User: How can a nanobody grip a site where greasy side chains lie among charged groups and exposed backbone? The target is a bacterial cupin type-2 domain-containing protein.

Target: MAISHTAPGQPVDALPTGSSDSPERTSALFKSKDLEVMRLILKSGSSLPPHKVPGEITIHCLAGSISVTASGATHILRTGQLSFLLGNTVHDVVALEDTVALVTVAINK

Starting nanobody: QLQLVESGGGLVQAGGSMRLSCAASRNVYDYEMGWHRQAPGKQRELVAKIFFSFTYDADSVKGRFTISRDNTKNTVYLQMNSLKVEDTAVYYCAAKEIDAPRYYWGQGTQVTVSS

Expert: It needs both nonpolar packing and hydrogen bonds. All structures and binding outcomes here are computed estimates, not measurements. Numbering runs sequentially along each chain, without an antibody scheme.

In the binder's CDR2 loop, Phe52 lies across target Thr26, Ser27, Ala28, Glu36 and Met38, while Phe54 sits among target residues including His51, Val53, Ile57, His91, Val103 and Val105. CDR1 and CDR3 add further contacts. Each variant is compared with the reference, the best design so far.

User: What does glutamate in place of Asp30 do in CDR1?

Expert: Computed binding goes up, making this the reference. Aspartate only grazes target Arg25, whereas glutamate rests on Ser27 and hydrogen-bonds to the Ala28 backbone, probably thanks to its longer reach. Binder Tyr29 also gains a hydrogen bond to target Lys31.

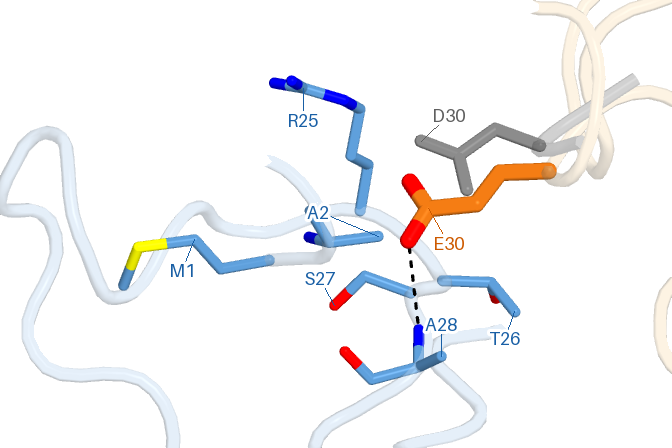
Glutamate (orange) in place of Asp30 (gray), with target residues in blue, including Arg25, Ser27 and Ala28. In every panel, a dashed line is a polar contact in that particular model; some don't hold up in repeat predictions, and the text doesn't count them.

User: And leucine in place of Phe52, with proline in place of Ser53?

Expert: This variant ranks far lower and has no reliable placement on the target. Ser53 hydrogen-bonds to target Glu36 through both side chain and backbone. Proline can donate neither bond, though losing the aromatic ring may also matter.

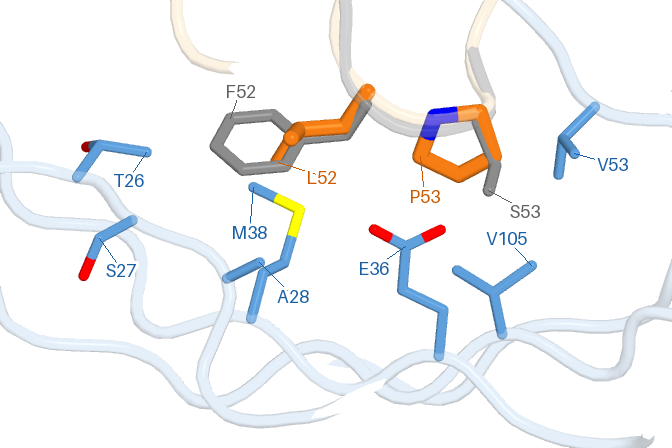
Leucine and proline in place of Phe52 and Ser53, near target Ala28, Glu36 and Met38.

User: What about just alanine in place of Phe52?

Expert: It is predicted to bind far more weakly, and its position is uncertain. A methyl group presumably cannot cover the target surface around Ala28 and Met38 as the ring does.

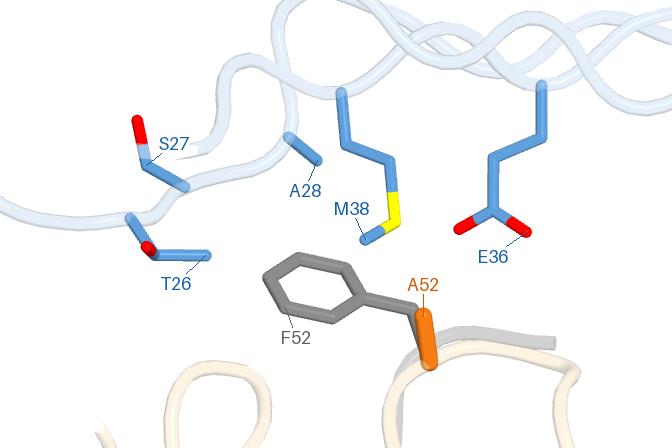
Alanine in place of Phe52, beside target Thr26, Ala28 and Met38.

User: How does glycine in place of Tyr56 fare in CDR2?

Expert: It ranks higher and is kept. Tyrosine leans on target Pro50, which glycine hardly reaches, so the contacts don't explain the gain.

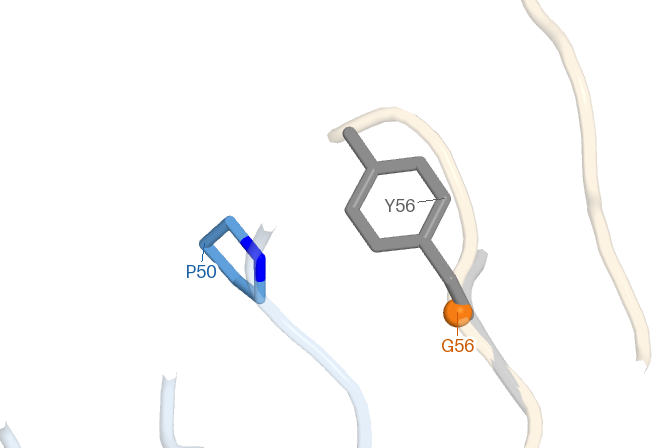
Glycine in place of Tyr56, beside target Pro50.

User: Suppose we put isoleucine in place of Glu30, serine in place of Phe52 and lysine in place of Asp99?

Expert: Computed binding drops steeply, leaving no trustworthy arrangement. Besides the ring, the edits remove Glu30's hydrogen bond to target Ala28 and those from CDR3's Asp99 to target Ser46 and the Lys43 backbone. Their effects cannot be separated.

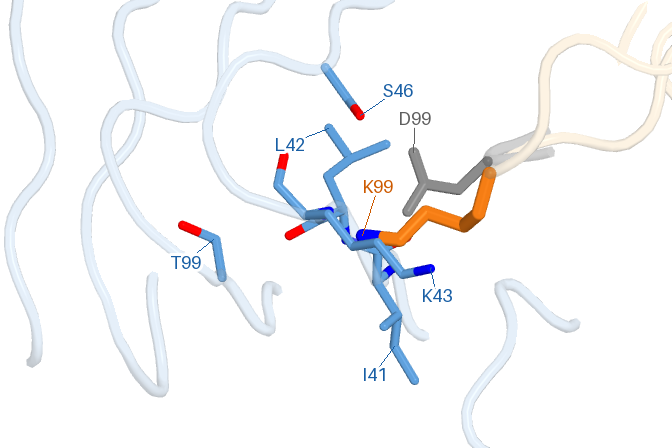
Lysine in place of Asp99, overlaid on the reference's pose near target Leu42, Lys43 and Ser46.

User: What about alanine in place of Thr55 and phenylalanine in place of Ile98?

Expert: The pair ranks lower. Alanine keeps CDR2's backbone hydrogen bond with target Lys52, and phenylalanine in CDR3 touches target Leu48 as well as Thr26. These contacts leave the decline unexplained.

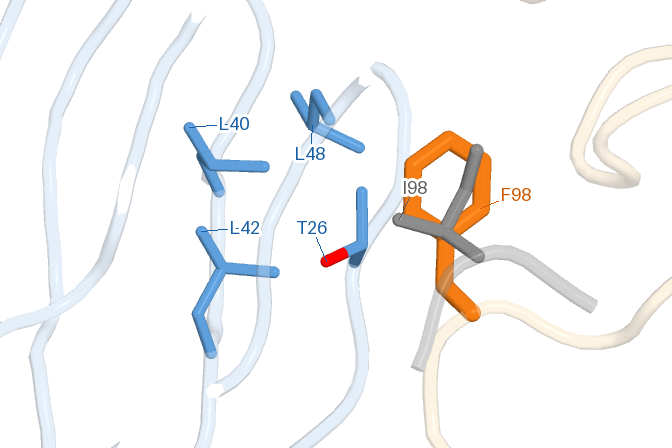
Phenylalanine in place of Ile98, near target Thr26 and Leu48.

User: And leucine in place of Phe52, glutamine in place of Ser53 and tyrosine in place of Phe54?

Expert: Predicted binding is much weaker, with no dependable model of the complex. Both packed rings and the serine bonded to target Glu36 change together, so no single edit takes the blame.

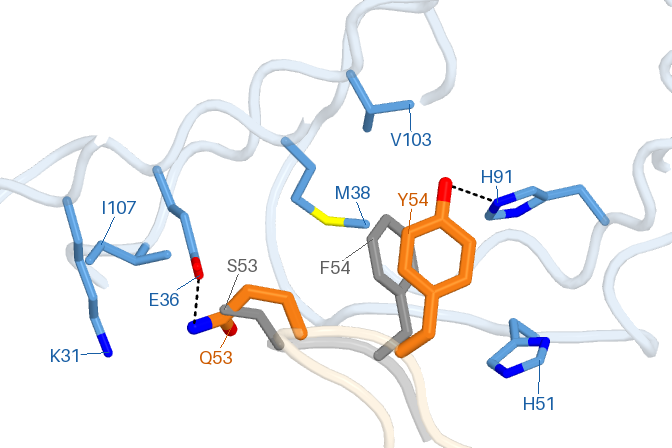
Glutamine and tyrosine in place of Ser53 and Phe54, near target Glu36, His51 and His91.

User: What if that leucine and tyrosine come with threonine in place of Ser53?

Expert: This also ranks far lower, again without a settled placement. Threonine retains a hydroxyl that could reach target Glu36, but that apparently cannot offset the other changes.

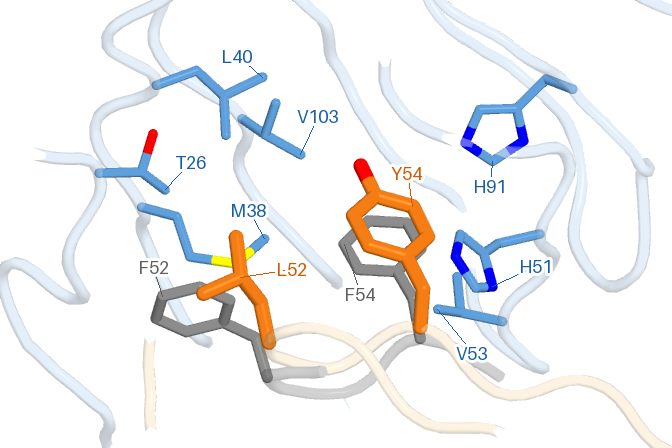
Leucine and tyrosine in place of Phe52 and Phe54, near target Met38, His51 and Val103.

User: How about methionine in place of Ser53 and arginine in place of Lys96?

Expert: The variant is predicted to bind more tightly and becomes the reference. Methionine trades serine's hydrogen bonds for packing against target Glu36 and Ile107, which plausibly suits its flexible, nonpolar chain. Binder Glu30 gains a salt bridge to target Arg25, while Phe52 loses touch with Glu36. Neither residue at CDR3 position 96 makes a lasting contact, but that edit may still contribute.

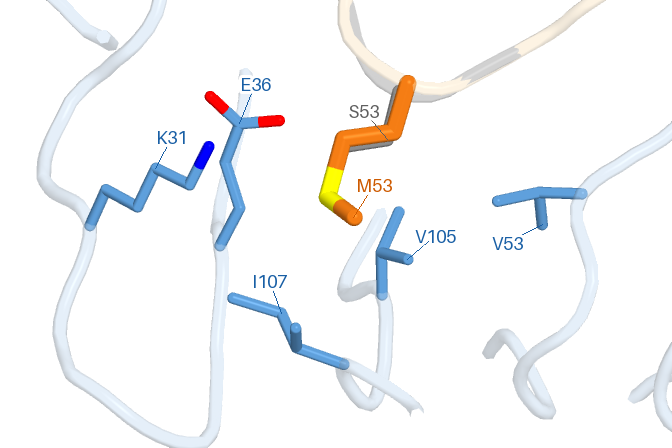
Methionine in place of Ser53, near target Glu36, Val105 and Ile107.

User: What of aspartate in place of Glu32, valine in place of Met33 and valine in place of Thr55?

Expert: Computed binding rises, and all three carry forward. In CDR1, position 32 loses a faint touch on target Pro49, and 33 still has no steady partner. Val55 keeps the backbone bond to target Lys52, while Met53 leaves target Glu36. Nothing here clearly accounts for the gain.

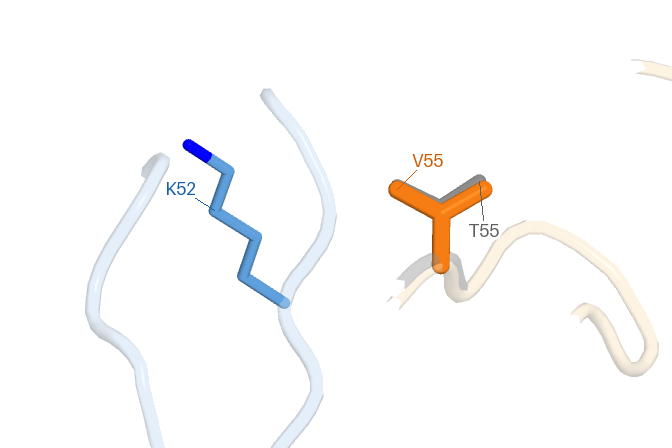
Valine in place of Thr55, beside target Lys52.

User: And tryptophan in place of Phe54, with leucine in place of Ile98?

Expert: That ranks far lower. Tryptophan keeps phenylalanine's partners and adds target Met38, while leucine keeps target Thr26 and adds Leu48. The larger ring may crowd its pocket, but either edit could be responsible.

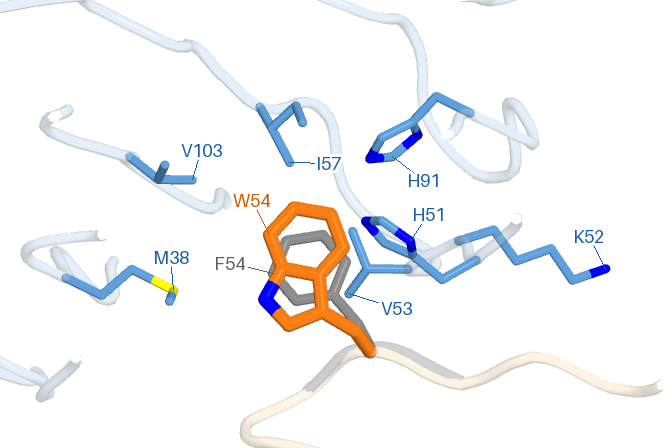
Tryptophan in place of Phe54, among target Met38, His51, Ile57 and His91.

User: What happens with arginine in place of Glu30 and aspartate in place of Glu97?

Expert: Computed binding goes down sharply, and the binder's placement is unreliable. In the reference, Glu30 bonds to target Ala28's backbone and CDR3's Glu97 brushes target Arg25. A positive charge near Arg25 may be unwelcome, though this pair doesn't isolate it.

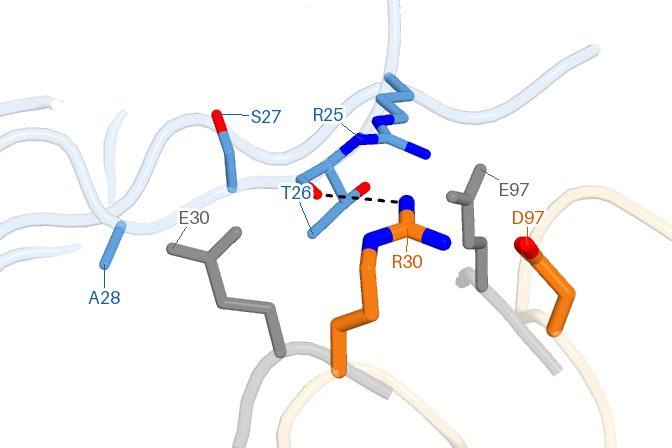
Arginine and aspartate in place of Glu30 and Glu97, near target Arg25 and Ala28.

User: What about tyrosine in place of Phe54 alone?

Expert: It is predicted to bind more weakly. The ring loses target Ile57, His91 and Val103, although binder Met53 regains target Glu36. The added hydroxyl probably fits poorly in this largely nonpolar pocket.

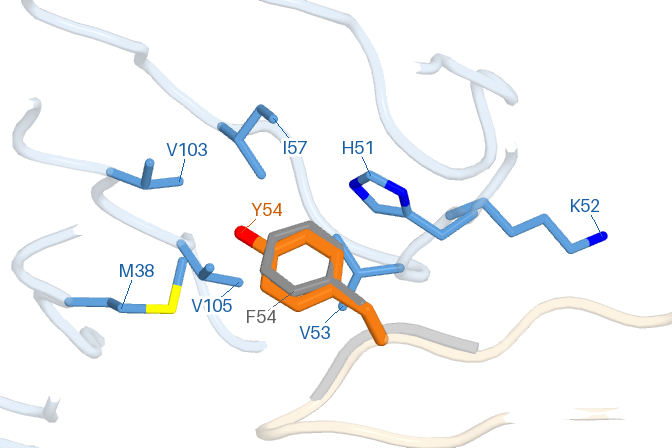
Tyrosine in place of Phe54, among target His51, Val53, Ile57 and Val103.

User: And proline in place of Tyr29, with serine in place of Phe54?

Expert: The variant ranks much lower, with no credible bound arrangement. Proline lacks the hydroxyl tyrosine offers target Glu36, and serine is presumably too small for the pocket. Either loss could matter.

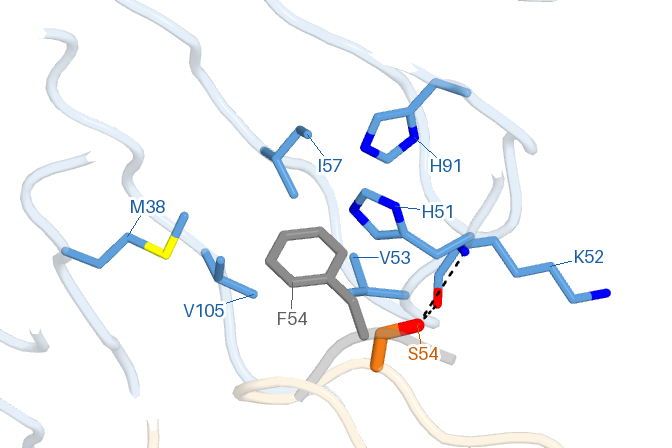
Serine in place of Phe54, among target His51, Val53 and His91.

User: How does asparagine in place of Phe52 do?

Expert: Predicted binding falls a long way, and no clear placement emerges. A small polar amide seems a poor substitute for a ring spanning target Thr26, Ser27, Ala28 and Met38.

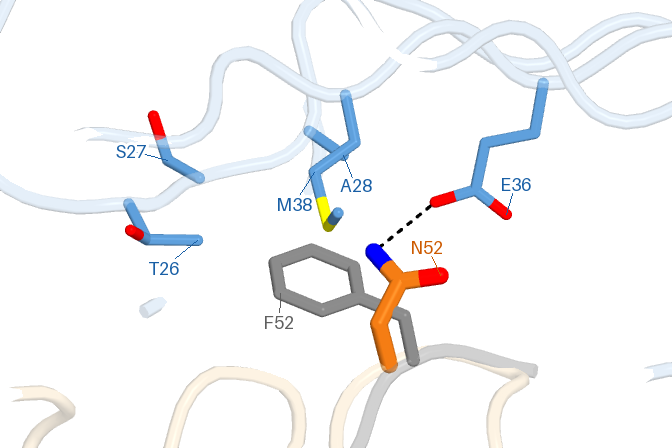
Asparagine in place of Phe52, near target Thr26, Ala28 and Met38.

User: And glutamate in place of Tyr29?

Expert: Computed binding goes down. Tyrosine packs against and hydrogen-bonds to target Glu36, whereas glutamate brings a like charge close to it. Repulsion and the lost bond may outweigh the gains: glutamate touches target Ile3 and forms a salt bridge with Lys31, and binder Asn27 and Met53 meet target Met1 and Glu36, respectively.

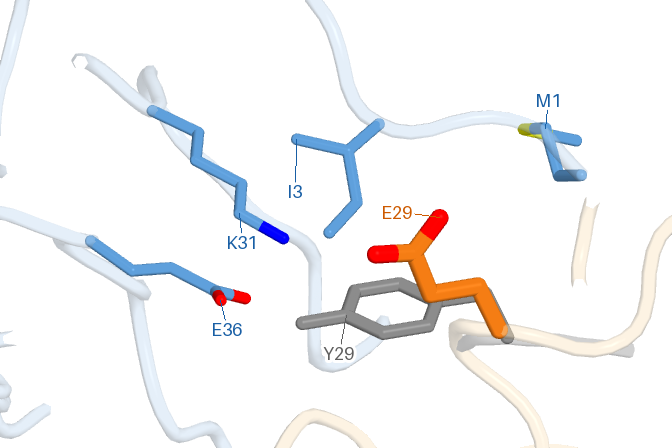
Glutamate in place of Tyr29, near target Ile3, Lys31 and Glu36.

User: Which design ranks highest overall?

Expert: The one carrying Glu30, Asp32, Val33, Met53, Val55, Gly56 and Arg96. It ranks far above the start, with a confidently predicted interface.

Final nanobody: QLQLVESGGGLVQAGGSMRLSCAASRNVYEYDVGWHRQAPGKQRELVAKIFFMFVGDADSVKGRFTISRDNTKNTVYLQMNSLKVEDTAVYYCAAREIDAPRYYWGQGTQVTVSS

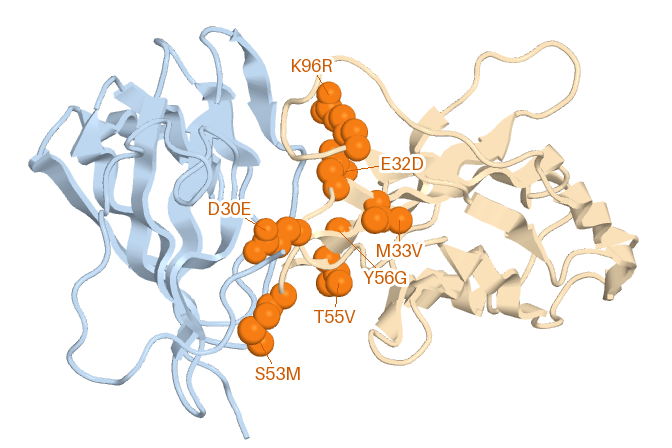
The final complex, with the target pale blue, the binder pale orange and side chains that differ from the start as orange spheres.

User: What does this target want from a binder?

Expert: The predictions favor a nonpolar CDR2: Phe52 across target Thr26 to Ala28 and Met38, and Phe54 in the pocket lined by Val53, Ile57 and Val103. Alongside them, binder Phe51 covers target Leu48 and His51, Met53 reaches target Val105 and Ile107, and position 55 pairs its backbone with target Lys52.

Around that core they favor hydrogen-bonding side chains: Tyr29 for target Glu36, Glu30 for target Ala28's backbone and, though never edited alone, Asp99 for target Lys43 and Ser46. They disfavor small or polar residues at binder position 52, a hydroxyl and possibly extra bulk at 54, and negative charge at 29.